A lysine on a loop, close to a run of three glycines, was the most distinctive residue at the site studied on the DUF1893 domain-containing protein of Facklamia languida.

Target sequence: MKGIELAKEVLVQEVAALVVVRDQEVLYVRHGGGLRPLFDLVQEVGQDLAGSVIADKLTGQAAARLYQEVGIVEVFAYTMSAKAREILDQAGIKYQTDRIVDKIMNRTQDDLCPMEKIAEGSTSNQEMMAKIQAFFDQVDLKKHKN

The starting design was a 77-residue minibinder that met the target mainly through its first two helices.

Starting sequence: MSEEERRRILKEFLIMYYEIEDAEEFSPEPMSDEEEFLLAMIRVALKELYKDISEERFEKLKALFDKFFKLIEEKKQ

Modelled complex:
């Protein structure tokens, strides 16, 4: 079984947010909303993810830039944005998806998803990652009063 | 209902689950215990539907989603 096919199978079986496979072995299965599962994994593991393939629930520009940053070689996502596809193509990262959308929107459909806004407004991956961390720090402060 | 249509509907439910989970991740308020429990039940129901696609499991999953959305709608008021 190809690594990407194993990753896709586990994604469905576990109803996971993210599955990482390398050398036909499942390395990580992560749950949770938004970009947080991927962002946390990138921060925790970093370049040791290199050469892995990923099955993802949803891949936008922010996710694609993170994949490029840590050397992911193939991605599946149920839904992928047009900008994410462009980034993956330019990086030489293979991809599969069930659906391409123009943009990943927020819940009310009147603006981009917060992570996509941050990515669009960031010229470097380092800037993007710092802004994403700041965003999650603020969310966590609101949820953890005192 | 054909197996192809059942698989298409499973994907639609998966997307809906992920949209709910994403919306809750960006919410400044934590989920209530009832909301957390219903989302956990939805995830389990999705896993079971993947193993054995049946009309009964589709209706159970739909009912769980309906309960969750009713809770969210009541919260807005």

All structures and binding effects described here were predicted by computation, and none was measured in a laboratory. Each variant was made from the best design so far, called the template, and compared with it.

## Variant 1: positions 28 and 43

What editing proline 28 to glycine and arginine 43 to tyrosine did to predicted binding was weaken it. Arg43, on the second helix, had hydrogen-bonded to the target's His31 and Glu14 backbone, whereas tyrosine kept only the packing against target Val15. Gly28, in a loop, replaced packing on the target's Lys142 with a backbone hydrogen bond, and the binder shifted. The lost arginine bonds were a plausible cause, although the edits were not separated.

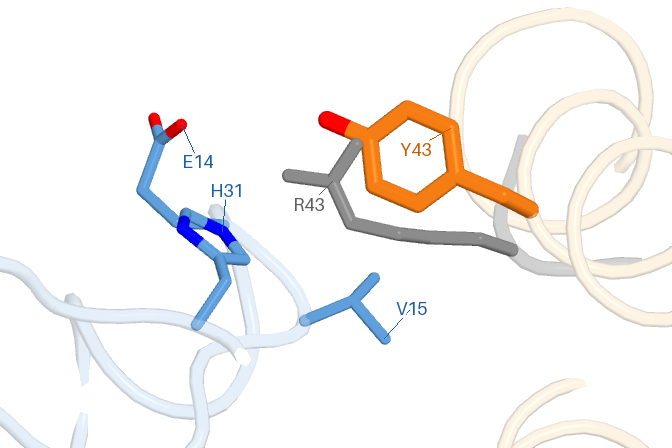
Arginine 43 to tyrosine beside target Glu14, Val15 and His31, with the old side chain gray, the new one orange and the target's residues blue. Throughout, dashed lines are the polar contacts of just the one model drawn; some don't hold up in repeat predictions, and the text doesn't count them.

## Variant 2: positions 11, 18 and 23

Per the model, editing lysine 11 to tyrosine, tyrosine 18 to tryptophan and alanine 23 to aspartate, all on the first helix, probably enhanced recognition of the target. Tyr11 gave up a salt bridge with target Asp98 and packed on Val12. Trp18 kept the contacts with the target's Lys57, Tyr78 and Ala16 backbone, while its larger ring packed on Leu11 instead of Val15 and Ala16. Asp23, like alanine, lay against target Arg107, but brought a complementary charge. Any of these could have helped, and all three entered the template.

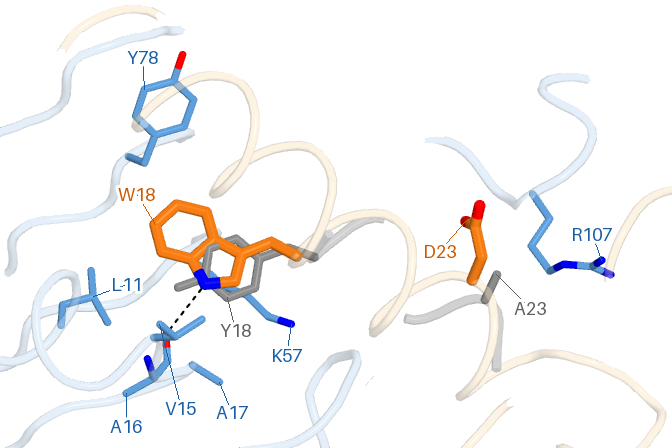
Tyrosine 18 to tryptophan and alanine 23 to aspartate, with target Leu11, Ala16, Lys57, Tyr78 and Arg107.

## Variant 3: positions 25 and 47

According to the prediction, the variant with glutamate 25 edited to lysine and lysine 47 to phenylalanine bound far worse than the template. Glu25 had formed a salt bridge with target Arg36, and its replacement put a positive charge near target Lys143. Phe47 still touched the target's Glu14 but could not pair with its charge. Losing charge complementarity on both helices was the likely cost.

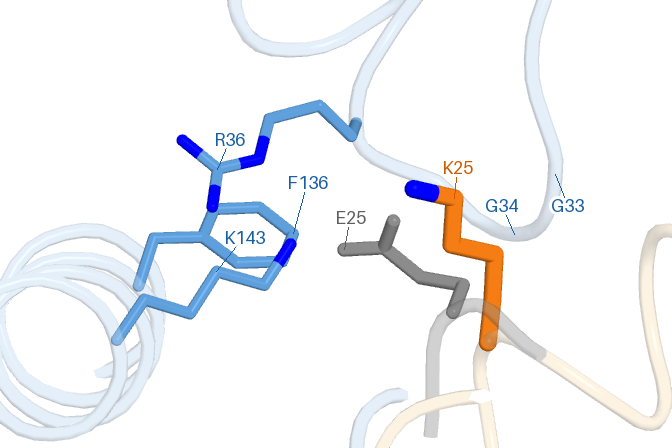
Glutamate 25 to lysine, with target Gly33, Arg36 and Lys143.

## Variant 4: position 26

With phenylalanine 26 edited to aspartate, the modelled binder engaged the target better than the template did. The ring, late in the first helix, had packed against target Cys113, Pro114, Met115 and Phe135. Aspartate instead lay against target Arg107 and hydrogen-bonded to its backbone. A small polar group apparently suited this spot better than a large hydrophobic one, and Asp26 was carried forward.

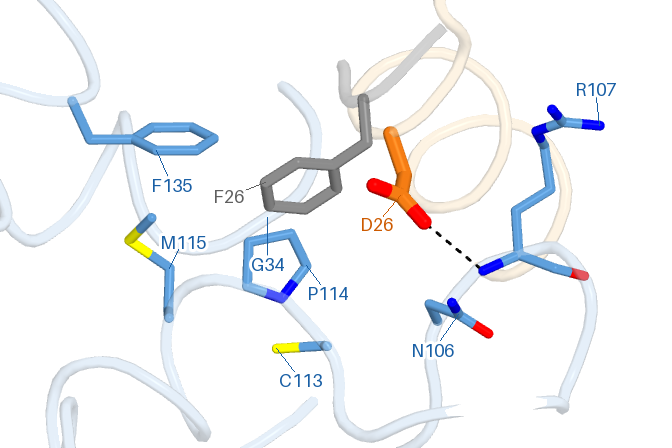
Phenylalanine 26 to aspartate, with target Arg107, Cys113, Pro114, Met115 and Phe135.

## Variant 5: positions 2 and 30

Editing serine 2 to threonine and proline 30 to valine was worth a look, because it impaired predicted binding. Neither loop position touched the target consistently, before or after, yet binder Asp26 lost its hold on target Arg107. Removing a rigid proline may have loosened the nearby backbone, but the contacts did not establish a cause.

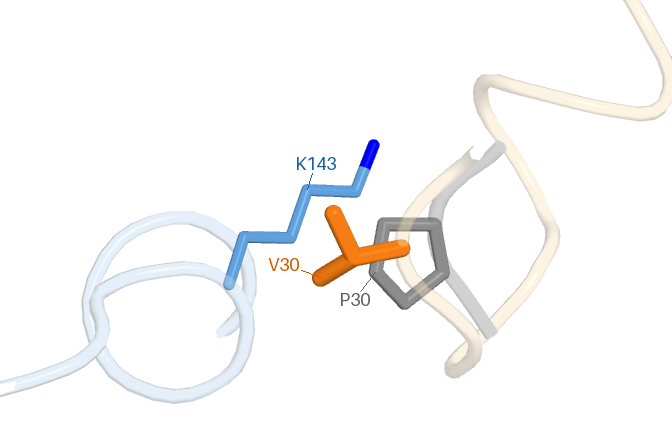
Proline 30 to valine, with target Lys143.

## Variant 6: positions 10 and 43

What editing leucine 10 to phenylalanine and arginine 43 to lysine did to computed binding was strengthen it. Leu10 had made no lasting contact, whereas the larger Phe10 reached the target's hydrophobic Val12. Lys43 lost the bond to the target's Glu14 backbone but still packed on Val15 and hydrogen-bonded to His31. That suggested the His31 bond was the more useful one, though the gain could not be assigned to either edit. Both joined the template.

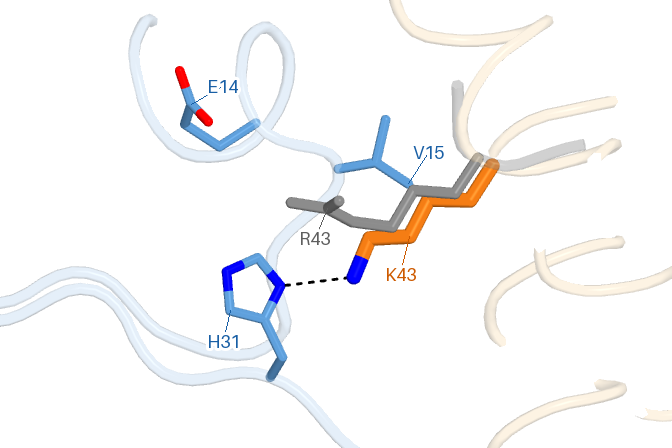
Arginine 43 to lysine, with target Glu14, Val15 and His31.

## Variant 7: positions 24, 45 and 49

Per the model, editing glutamate 24 to valine, alanine 45 to glycine and leucine 49 to alanine probably left recognition intact. None of these helical positions had a persistent target contact in either form, which likely explained the tolerance. The template was kept.

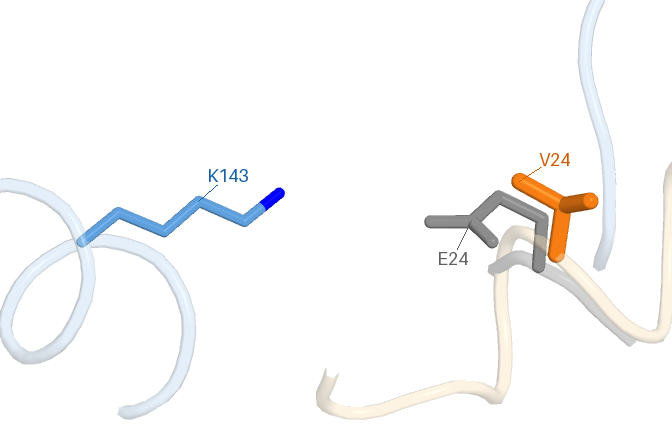
Glutamate 24 to valine, with target Lys143.

## Variant 8: position 69

According to the prediction, the phenylalanine 69 to glutamate variant bound much as the template did. The chemical change was drastic, but it fell on the third helix, where neither side chain engaged the target. The edit was not retained.

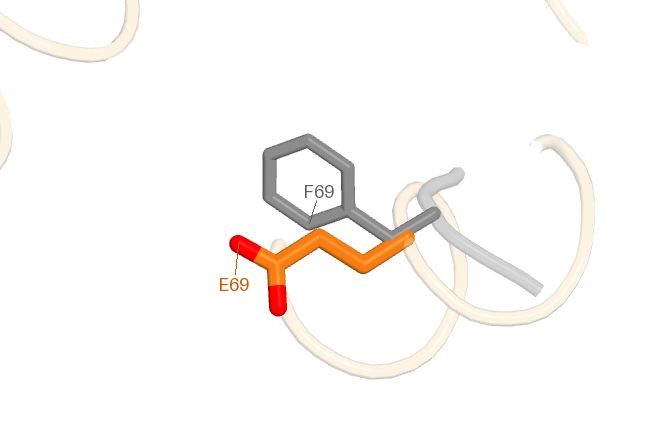
Phenylalanine 69 to glutamate, with no target residue close enough to draw.

## Variant 9: position 21

With glutamate 21 edited to asparagine, predicted engagement of the target was far worse. From the first helix, Glu21 had packed against target Gly32 and Gly33, hydrogen-bonded to the Gly32 backbone and formed a salt bridge with Lys57. Glycines leave the backbone accessible, so a long acidic side chain could plausibly reach both it and the lysine. Shorter, neutral asparagine only grazed Gly33. The binder shifted, and its Trp18 lost contact with target Leu11 and the bond to Ala16.

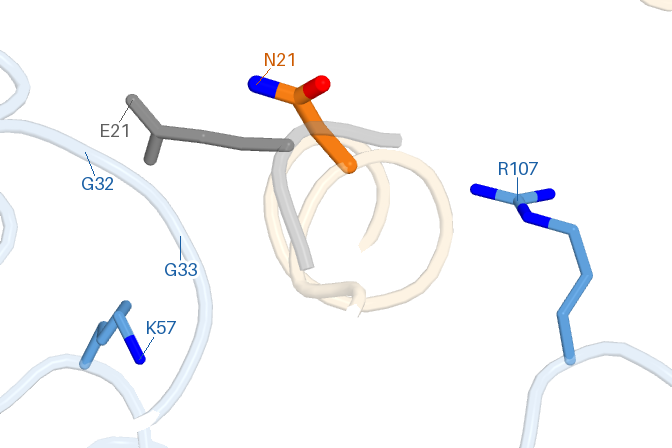
Glutamate 21 to asparagine, with target Gly32, Gly33 and Lys57.

## Variant 10: position 21

Editing glutamate 21 to alanine deserved a look, because it greatly impaired modelled binding. The methyl group scarcely reached target Gly33 and offered nothing to Gly32 or Lys57. The binder moved again, and its Asp26 left target Arg107. Since alanine favors helices, the loss pointed to glutamate's reach and charge rather than to helix stability.

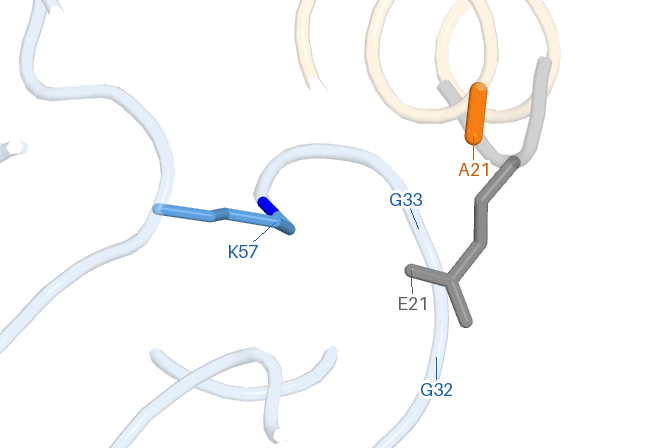
Glutamate 21 to alanine, with target Gly32, Gly33 and Lys57.

## Variant 11: positions 21, 24 and 69

What editing glutamate 21 to alanine, glutamate 24 to valine and phenylalanine 69 to glutamate did to predicted binding was weaken it severely. Val24 gained a backbone hydrogen bond to target Lys143, and Glu69 made no regular contact. Neither made up for the missing links to target Gly32 and Lys57, and Ala21 alone had already caused a large loss.

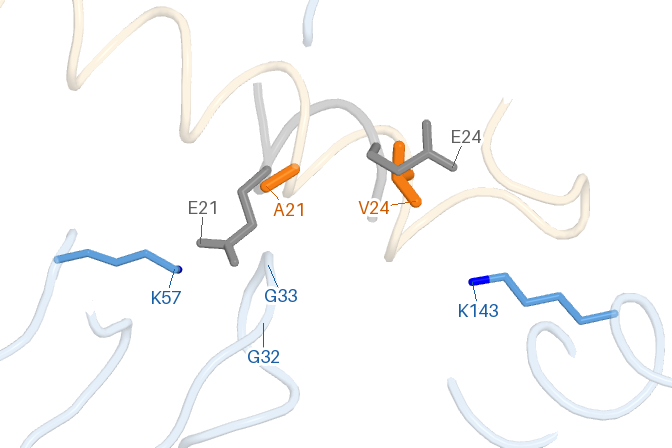
Glutamate 21 to alanine and glutamate 24 to valine, with target Gly32, Gly33, Lys57 and Lys143.

## Variant 12: positions 43 and 50

Per the model, editing lysine 43 to glutamate and tyrosine 50 to serine probably impaired recognition, and by a wide margin. Glu43 still packed on target Val15 but lost the His31 bond and placed an acid near the target's Glu14. Serine hardly reached target Val12 and Gln13, which the tyrosine ring had covered. Either edit could have loosened the second helix's hold.

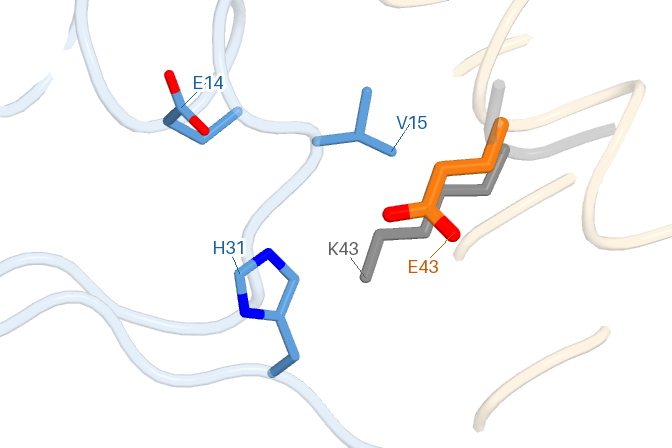
Lysine 43 to glutamate, with target Glu14, Val15 and His31.

## Variant 13: position 59

According to the prediction, the glutamate 59 to alanine variant bound about as well as the template, which was kept. Neither residue at this third-helix position made steady contact with the target. Binder Tyr11 lost its packing on target Tyr78, with no evident cost.

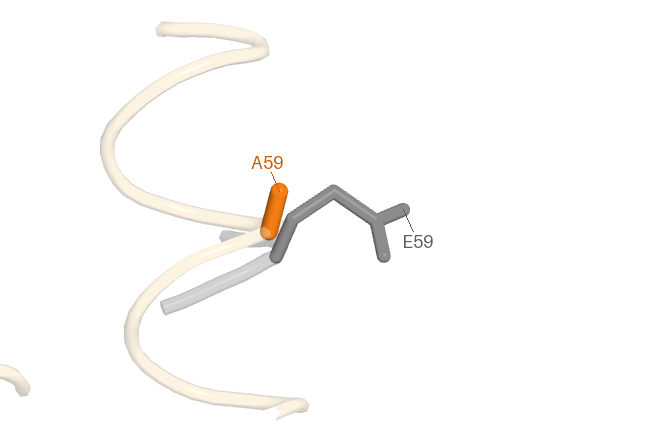
Glutamate 59 to alanine, with no target residue within drawing range.

## Variant 14: positions 19, 29 and 46

With glutamate 19 edited to arginine, glutamate 29 to lysine and leucine 46 to lysine, computed engagement was far worse. No reliable bound arrangement emerged, so only the old contacts offered clues. Glu19 had formed a salt bridge with target Arg99, Leu46 had packed on target Val15, and Glu29, in a loop, had no stable partner. Arginine facing arginine, or a charge on a hydrophobic patch, could each have been disruptive.

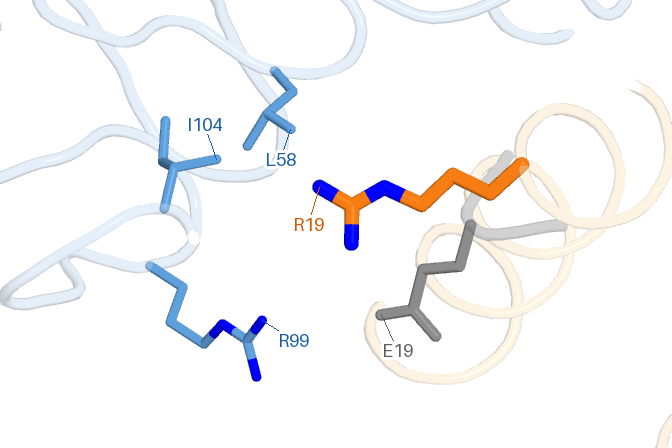
Glutamate 19 to arginine, with target Leu58, Arg99 and Ile104.

## Variant 15: positions 24, 26 and 43

Editing glutamate 24 to lysine, aspartate 26 to valine and lysine 43 to phenylalanine merited a look, because it sharply impaired predicted binding. Lys24 gained a backbone hydrogen bond to target Lys143, but Val26 abandoned target Arg107 for Pro114 and Phe135. Phe43 packed on target Val15 and His31 without hydrogen bonding, and binder Glu21 lost its contacts with the glycines. Packing seemed a poor substitute for polar bonds, though no single edit could be blamed.

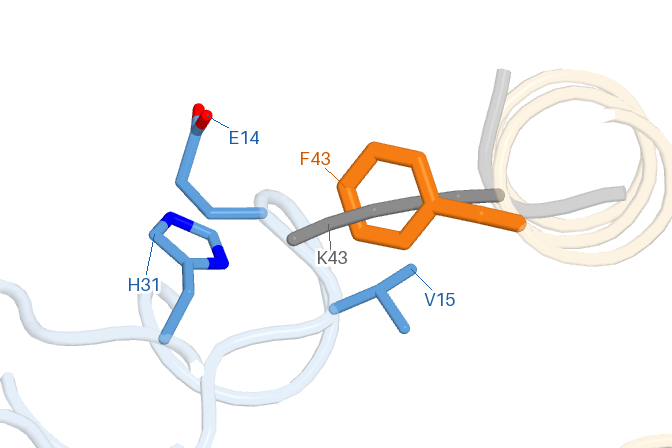
Lysine 43 to phenylalanine, with target Glu14, Val15 and His31.

## Variant 16: positions 21 and 69

What editing glutamate 21 to alanine and phenylalanine 69 to glutamate did to modelled binding was weaken it greatly. Ala21 again lacked the bonds to target Gly32 and Lys57, and the binder shifted, while Glu69 stayed clear of the interface. The earlier single edits implicated position 21.

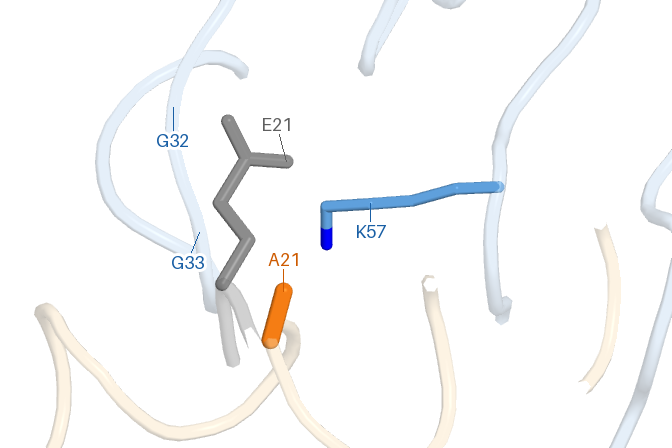
Glutamate 21 to alanine beside target Gly32, Gly33 and Lys57.

## Variant 17: position 49

Per the model, editing leucine 49 to alanine probably left recognition unchanged. Although next to binder Tyr50 on the second helix, this position had no sustained target contact with either side chain. The template stood.

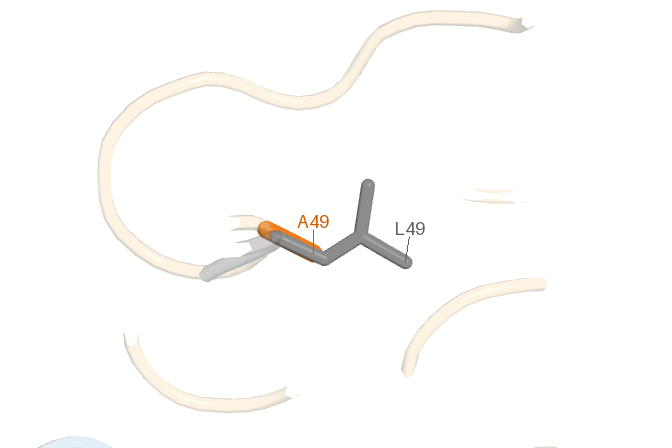
Leucine 49 to alanine, with no target residue near enough to show.

## What the predictions favored

The best design was variant 6, predicted to bind far better than the start and with a confidently modelled interface. It carried Phe10, Tyr11, Trp18, Asp23, Asp26 and Lys43.

Final sequence: MSEEERRRIFYEFLIMYWEIEDDEEDSPEPMSDEEEFLLAMIKVALKELYKDISEERFEKLKALFDKFFKLIEEKKQ

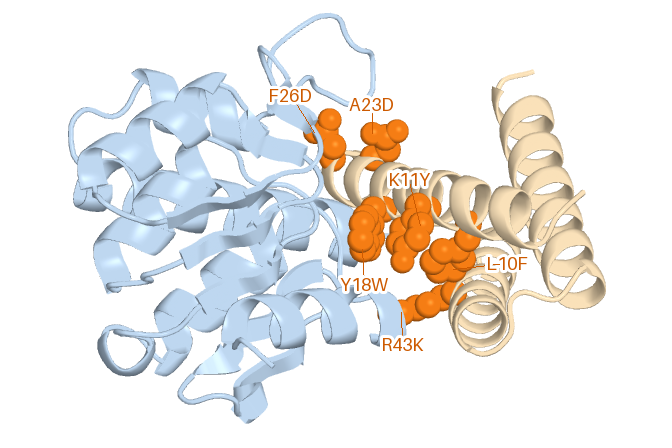
The whole final complex, with the target pale blue, the binder pale orange and the side chains that differ from the start as orange spheres.

The predictions favored an acidic stretch on the binder's first helix, facing the target's glycine loop and basic residues. Single edits gave the firmest support to Glu21, reaching target Gly32 and Lys57, and to Asp26 at target Arg107. Binder Glu19, Asp22 and Glu25 paired with target Arg99, Lys57 and Arg36, respectively.

The other preferences rested on grouped edits and modelled contacts. Aromatic side chains at binder positions 10, 11, 18 and 50 covered the target's Leu11, Val12 and Tyr78, while binder Leu14, Tyr17 and Leu46 surrounded target Val15. The second helix did best with a long, basic hydrogen-bond donor at 43 for target His31 and a lysine at 47 for target Glu14.

Binder positions 24, 45, 49, 59 and 69 tolerated change. The predictions argued against a short, neutral residue at 21 or a hydrophobic one at 26 and, less conclusively, against reversing paired charges, replacing Pro30 or stripping the packing from 46 and 50.